Target, a DUF4440 domain-containing protein from Actinomycetota: MDDVESVLLSLKEQALAATKRGDGEFYRGYVADDAVAIVPVGVFDKAGIVAAMSAPGGGFQSTSITDTRVKVLNDDTGIVTYVAEFPGRGSVFVTTVYVRRDGQWQGVLYQQTPLRAQA

Starting design, an 89-residue minibinder: SLSDEEILRLLREESKSMDAVDVAILFVIAARRYFYTEENDGESEEGKRKMELYERAMEIALPLIEEKSGYKFDGYTEEEIAFLALGDP

In silico complex, binder last:
């Protein structure tokens, strides 16, 4: 049996790579049909997530990902959180909730909590 | 995928047919392309031209998002909002 924590950390790493390369097709399998992404400019459903992520992501080469945590709620539900720091621009807390349905892990909720960098 | 000019055309000419999320998608694409260009081609004349185009697209999009959604980005600059468009949903 695969460790749920290891599976979810692998999914998070795959999503970070996909967003860097602008691979919106990755997101079709990665997010659930009922997925919601909550970011400052709006609340996106799956179609909106796929469309928005089809552009290559800039700035991630200098981004620092720290304080990654996994909370396993049960065999079919887990939460991954981390801090993304953008040098000179600020930080954001990221939360992703994953569920396993029909043997497949998918993201169902993505939410950013913006932080202002201290001067 | 959408060309740089089509992003701007949609924002200038088709905004009445778009809801807030439609405009937000274009904002995110423009923001992502801006930072990608800055990182990979920010010093060339072509890179600077692209960044200026993406910045103009974001300047048009942000007030449209506010108008259509009813929310205001009070307390945030456009640059801060653009930076927060980066993510891995």
């Amino acid at each position: 049996m695969d460790d749920v924590e290891s599976v979810l950390l692998s999914l998070k790493e795959q999503a970070l790579a996909a967003t860097k390369r602008g691979d919106g097709e990755f997101y079709r399998g990665y997010v659930a049909d009922d997925a919601v992404a909550i970011v400052p400019v709006g609340v996106f459903d799956k179609a909106g997530i796929v469309a928005a992520m089809s552009a290559p992501g800039g700035g991630f080469q200098s981004t620092s990902i720290t304080d990654t945590r996994v909370k396993v709620l049960n065999d079919d539900t887990g939460i991954v959180t981390y801090v993304a720091e953008f040098p000179g621009r600020g930080s954001v807390f990221v939360t992703t909730v994953y569920v396993r349905r029909d043997g497949q892990w998918q993201g169902v909720l993505y939410q950013q909590t913006p932080l202002r960098a201290q001067a | 995928s959408l060309s740089d000019e089509e992003i701007l055309r949609l924002l200038r000419e088709e905004s009445k047919s778009m809801d807030a999320v439609d405009v937000a998608i274009l904002f995110v694409i423009a923001a992502r392309r801006y930072f990608y260009t800055e990182e990979n081609d920010g010093e060339s004349e072509e890179g600077k031209r692209k960044m200026e185009l993406y910045e103009r697209a974001m300047e048009i999009a942000l007030p449209l998002i506010e108008e259509k959604s009813g929310y205001k980005f009070d307390g945030y600059t456009e640059e801060e909002i653009a930076f927060l468009a980066l993510g891995d949903p």

In the starting model, binder helix 2 runs across target Val41, Phe44 and the helix bearing Ala52 and Met53, reaching the glycine-rich loop that follows. Binder helix 4 meets target Phe86, Val92 and Pro114, and the binder's C-terminal tail lies against target Thr19, Tyr82 and Tyr110. All structures and effects on binding described here come from computation, not experiment.

## Trial 1

R32F+Y36L alters helix 2, where Arg32 hydrogen-bonds to target Thr19 and the Ala55 backbone, and Tyr36 rests on target Pro56. When the pair is introduced, the predicted complex is far weaker than the starting baseline. No reliable binding arrangement emerges, plausibly because phenylalanine cannot supply arginine's hydrogen bonds.

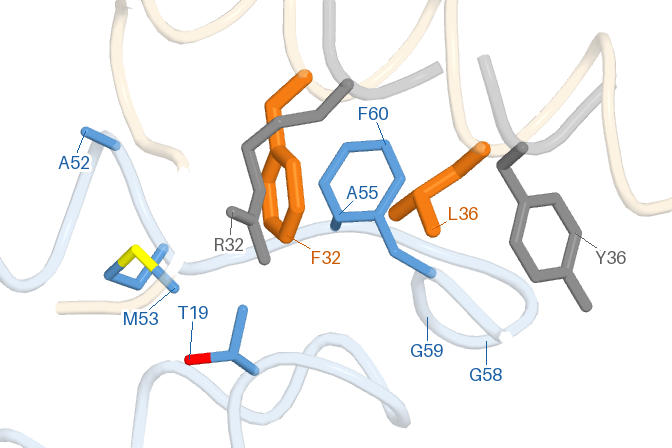
R32F+Y36L, with old side chains gray, new ones orange, and target residues including Thr19, Met53 and Ala55 blue. Only one of the repeated predictions is pictured each time, with dashes for its possible hydrogen bonds; the text counts only contacts that most of the models share.

## Trial 2

E39T+I81N replaces Glu39, which bonds to the target Gly59 backbone and touches Gln61, and Ile81, which grazes target Val41. Once these substitutions are made, the binder is expected to grip more loosely than the baseline. Both new residues only brush the target, and threonine is probably too short to keep the bond.

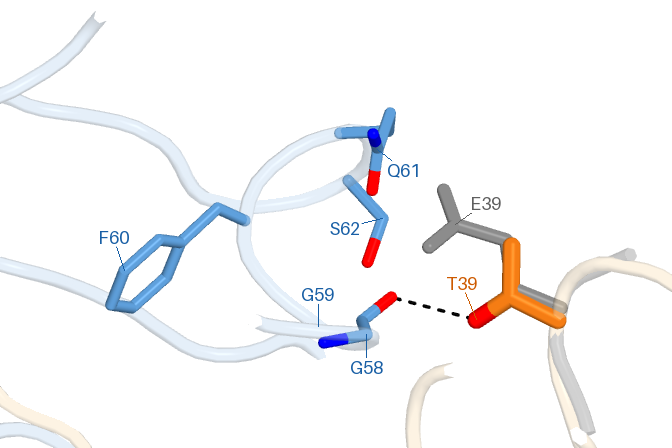
E39T beside the target loop from Gly58 to Ser62.

## Trial 3

D22E+A85L changes two residues that lack stable target contacts. The variant's predicted affinity rises far above the baseline, and it becomes the new baseline. Leu85 packs against target Val41, while Glu22 remains unengaged. The binder repositions, bringing Val21 onto target Gly42 and Val43, and Arg32 onto target Gly57. Covering hydrophobic Val41 is the likelier cause, although neither substitution is tested alone.

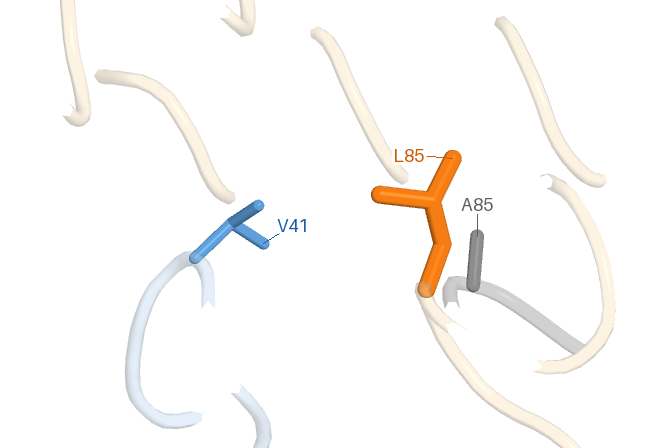
A85L beside target Val41.

## Trial 4

In G75W+E79G, the original Gly75 skims target Arg89, while Glu79 hydrogen-bonds to the backbone of target Phe60 and Gln61. With this modification, the binder's computed affinity falls sharply. Neither replacement makes firm contact, and binder Arg32 loses its bond to target Ala55. Glycine removes the carboxylate that held the target loop and may also destabilize helix 4.

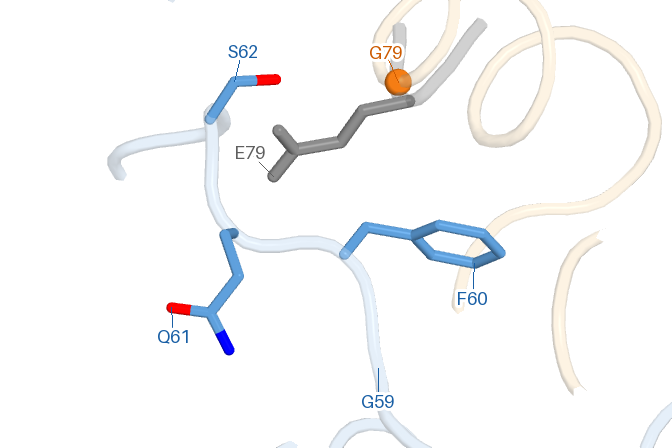
E79G beside target Gly59, Phe60, Gln61 and Ser62.

## Trial 5

I29A+E79H+L84V replaces residues touching target Ala55, the Gly59–Gln61 stretch and Phe86, respectively. If these substitutions were made, binding would be expected to suffer. Ala29 makes only glancing contact, His79 moves toward target Ser62, and Val84 toward target Pro40 and Pro114. Binder Arg32 again loses its Ala55 bond, so a disturbed hold on that loop may contribute.

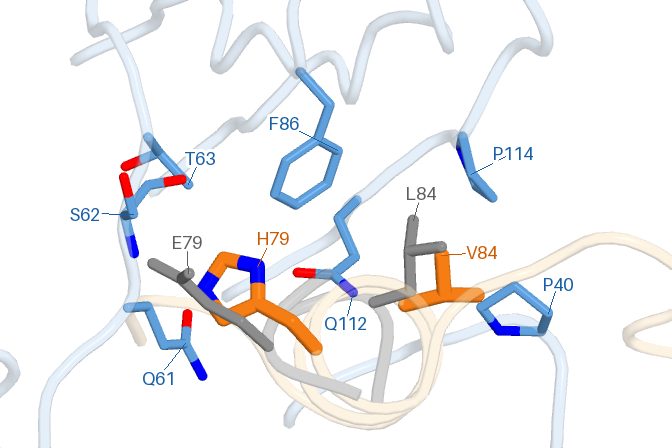
E79H+L84V with target Pro40, Gln61, Ser62, Phe86 and Pro114.

## Trial 6

V21T+I25V+L85S alters residues that together cover target Val41 through Phe44, plus Gly48. Versus the baseline, the variant is predicted to bind far worse. The binder shifts, and Thr21 keeps only target Phe44, although Val25 and Ser85 retain their partners. Smaller or more polar side chains probably bury this hydrophobic patch less well.

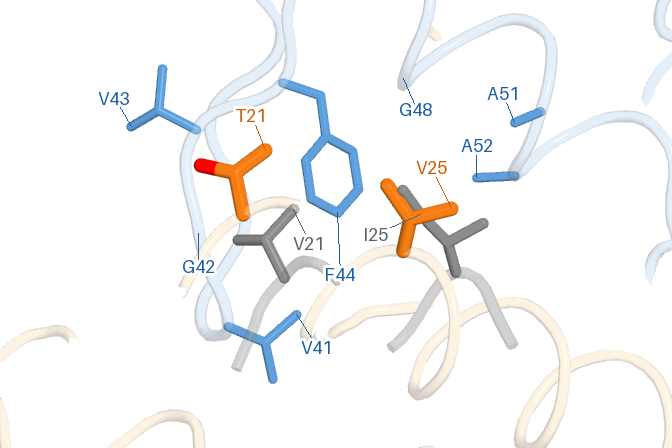
V21T+I25V with target Gly42, Val43, Phe44 and Gly48.

## Trial 7

V21L+F83S changes Val21, on target Gly42 through Phe44, and Phe83, nestled among target Phe60, Ala84, Phe86 and Val94. When both are introduced, the modelled complex is weaker. Leu21 keeps valine's contacts and adds target Val41, but Ser83 retains only target Phe86 and a backbone bond to Gln112. Taking the ring out of this hydrophobic pocket is the likely cost.

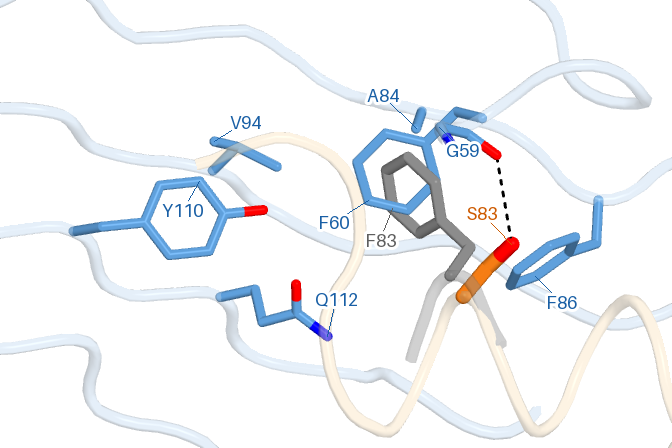
F83S among target Phe60, Ala84, Phe86, Val94 and Gln112.

## Trial 8

E79L+G87W replaces Glu79, bonded to the target loop, and Gly87, loosely adjacent to target Met53 and Tyr110, among others. Once they are replaced, the predicted grip is much looser than the baseline's. Trp87 presses on target Ala37, Met53 and Tyr110, Leu79 disengages, and the binder moves. Lost hydrogen bonds, crowding by the large indole, or both could be responsible.

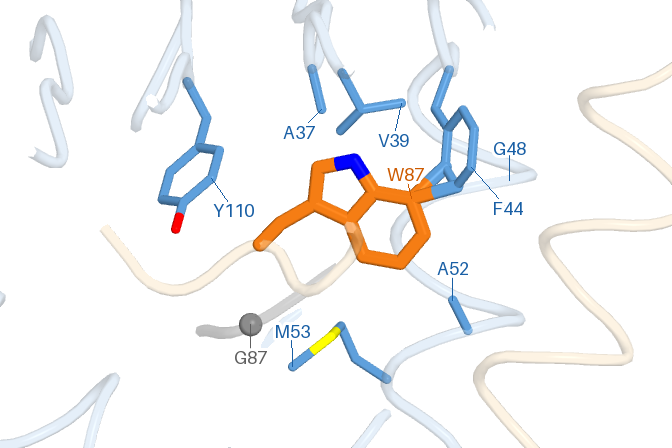
G87W among target Ala37, Met53 and Tyr110.

## Trial 9

A24N+Y71F changes Ala24, which lightly touches target Val41 and Phe44, and Tyr71, which lies on target Pro40 and Val41. The variant's computed affinity sinks far below the baseline. Phe71 keeps the same partners, while Asn24 sits against Val41 and Phe44. Burying a polar amide on this nonpolar surface may be costly.

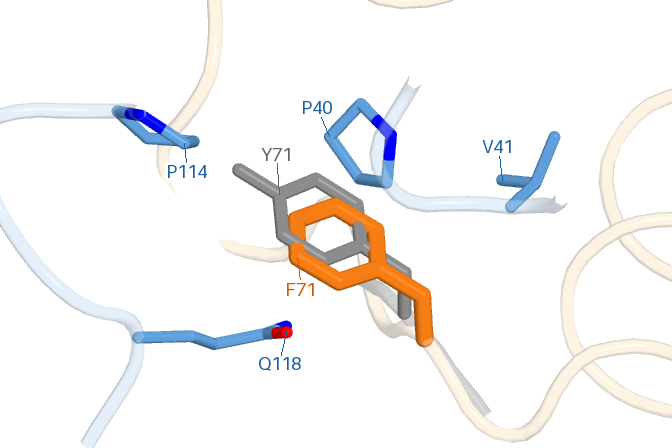
Y71F near target Pro40, Val41 and Pro114.

## Trial 10

I29L+L85M+G87I alters Ile29 on target Ala55, Leu85 on target Val41, and the lightly engaged Gly87. Through these changes, the binder's predicted affinity holds roughly steady, and the baseline is retained. Leu29 and Met85 preserve the old contacts, and the Ile87 backbone bonds to target Gln112. Binder Glu79 loses part of its hold on the target loop, so gains and losses may cancel.

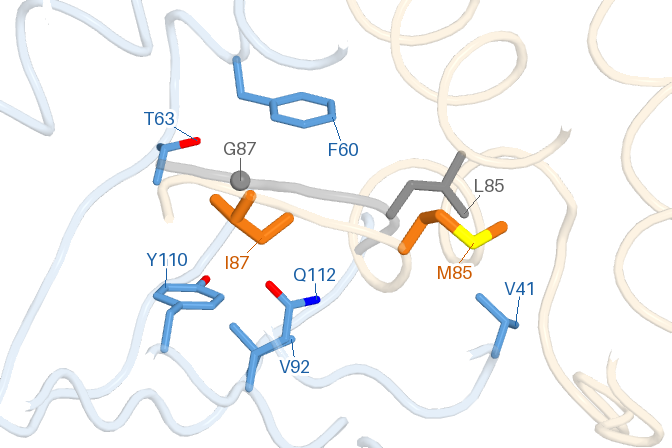
L85M+G87I with target Val41, Phe60, Tyr110 and Gln112.

## Trial 11

I29L+S69T changes Ile29 on target Ala55 and Ser69 on target Val41. If this pair were adopted, binding is predicted to be compromised. Leu29 moves to target Ala52, and Thr69 stays on Val41. Because I29L is tolerated in the previous combination, suspicion falls on the branched threonine, but the contacts offer no clear explanation.

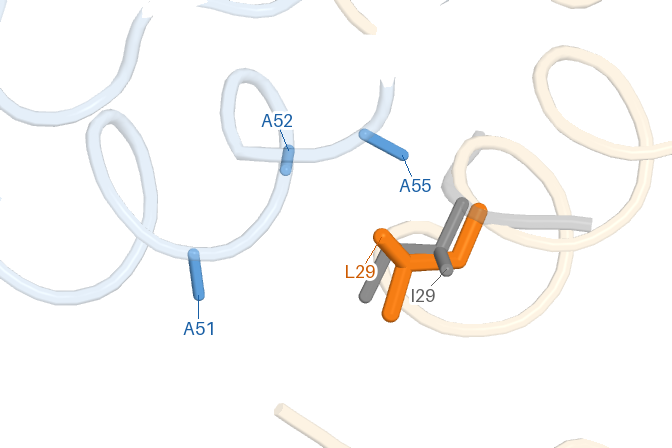
I29L near target Ala51, Ala52 and Ala55.

## Trial 12

R32I+E79Q replaces Arg32, which bonds to the backbone of target Thr19, Ala52, Met53 and Ala55, and Glu79, which bonds to that of Phe60 and Gln61. Versus the baseline, modelled binding is far worse. The binder cannot be placed with confidence. Isoleucine's side chain donates no hydrogen bonds, a likely cause, though glutamine may contribute.

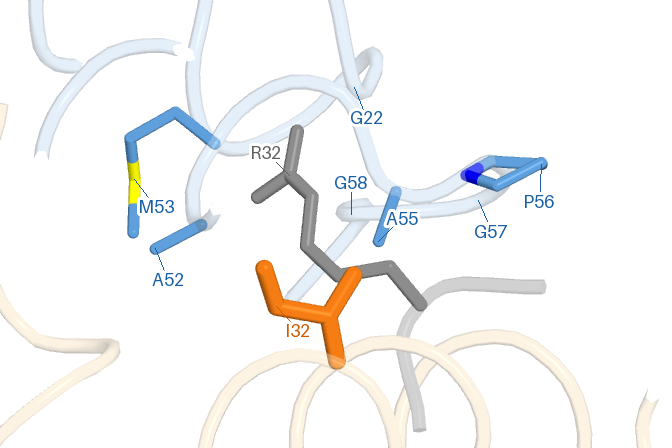
R32I near target Ala52, Met53, Ala55 and Gly57.

## Trial 13

R32S+S69I changes the same backbone-binding arginine, along with Ser69 on target Val41. When these are introduced, the predicted complex is weaker. Ser32 merely skirts target Ala55 through Gly58, probably too short to replace arginine's bonds. Ile69 stays on Val41, but binder Ile65 loses its contact there.

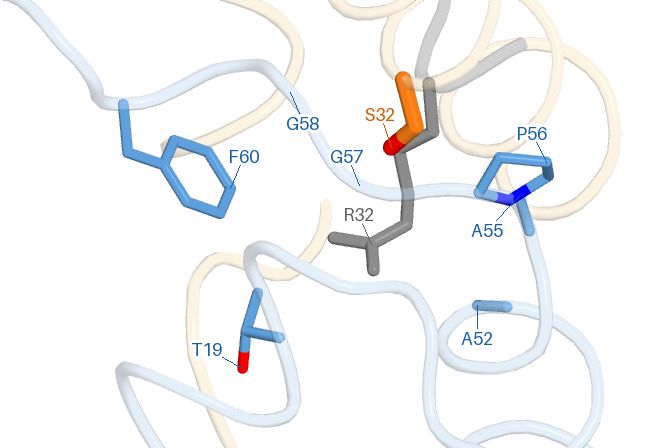
R32S with target Thr19, Ala52 and Ala55 through Gly58.

## Trial 14

Y36F+Y71H replaces the tyrosines lying on target Pro56 and on target Pro40 and Val41. Once both are changed, the binder is expected to grip about as tightly as the baseline, which stays in place. Phe36 keeps Pro56 and His71 keeps Pro40, suggesting that other rings can serve against these prolines.

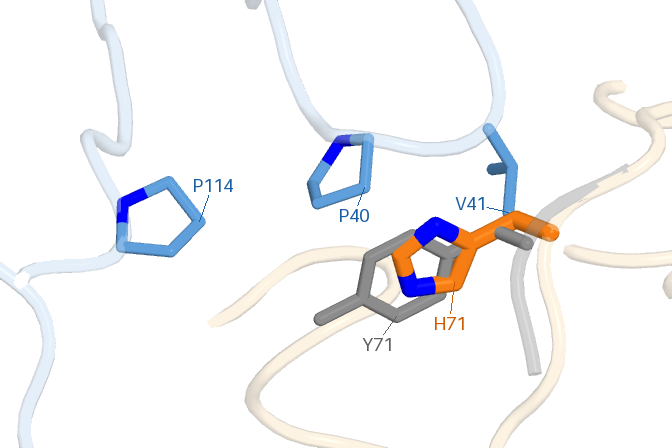
Y71H near target Pro40, Val41 and Pro114.

## Trial 15

Y36H+D88F changes Tyr36, on target Pro56, and Asp88, which forms a salt bridge with target Lys12 and a hydrogen bond with Tyr82. The variant's predicted affinity stays about level, and it is not carried forward. His36 keeps Pro56, and Phe88 meets target Leu16, Thr19, Phe60, Thr63 and Ile65. This packing may offset the loss of the salt bridge and of binder Glu79's loop bonds.

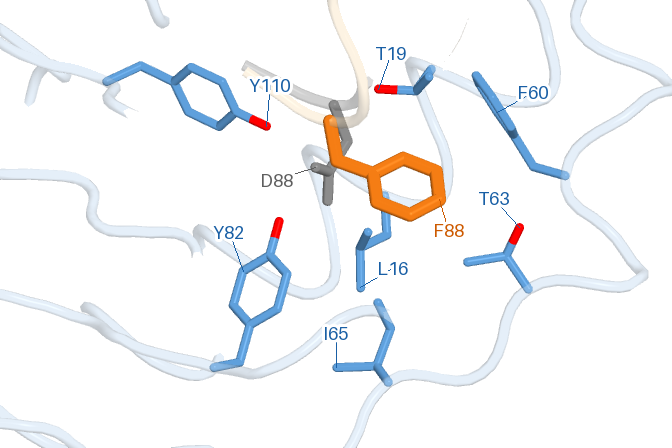
D88F among target Leu16, Thr19, Phe60, Tyr82 and Tyr110.

## Trial 16

E38L+L85M+D88P alters the unengaged Glu38, Leu85 on target Val41, and Asp88, paired with target Lys12. With these modifications, computed affinity rises, giving a new baseline. Leu38 makes no lasting contact, and Met85 stays on Val41. Pro88 lies against target Phe60, with backbone bonds to Tyr82 and Tyr110, while the backbones of binder Lys72 and Asp74 gain bonds to target Arg116. Proline may stiffen the tail in a suitable shape, but its effect is not isolated.

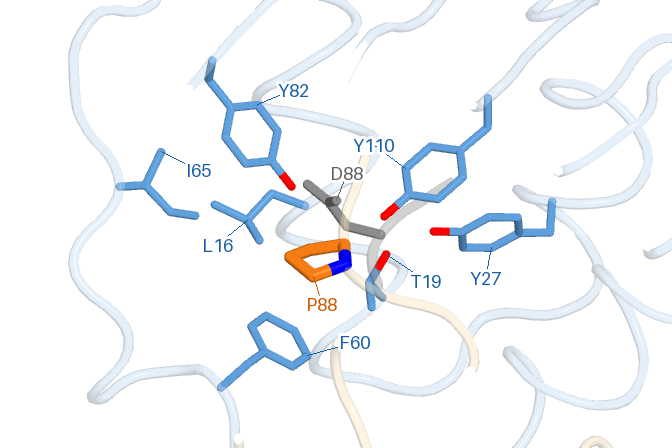
D88P among target Leu16, Phe60, Tyr82 and Tyr110.

## Resulting design

The best design carries D22E+E38L+A85M+D88P and is predicted to bind far better than the start, with a confidently modelled interface: SLSDEEILRLLREESKSMDAVEVAILFVIAARRYFYTLENDGESEEGKRKMELYERAMEIALPLIEEKSGYKFDGYTEEEIAFLMLGPP

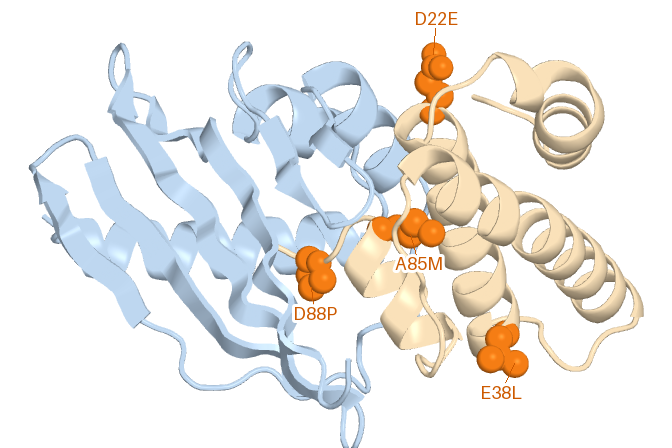
The final complex, with the target pale blue, the binder pale orange, and side chains that differ from the start as orange spheres.

Every trial combines substitutions, so preferences at single positions are inferences. The predictions favor arginine at binder position 32, long enough to bond to target backbone around Thr19 and Ala52–Ala55. They also favor glutamate at 79, beside the glycine-rich loop: every variant replacing it fares worse, although its particular bonds can change without penalty.

Hydrophobic packing carries much of the remaining interface. The models favor phenylalanine at 83 in the pocket lined by target Phe60 and Phe86, leucine or methionine at 85 over target Val41, and aliphatic residues at 21 and 25 against target Phe44. Position 88 needs no charge, with proline present in the best design, and position 36 accepts several rings. Changes to avoid include polar residues at 21, 24 or 85, branched replacements for binder Ser69, and tryptophan at 87.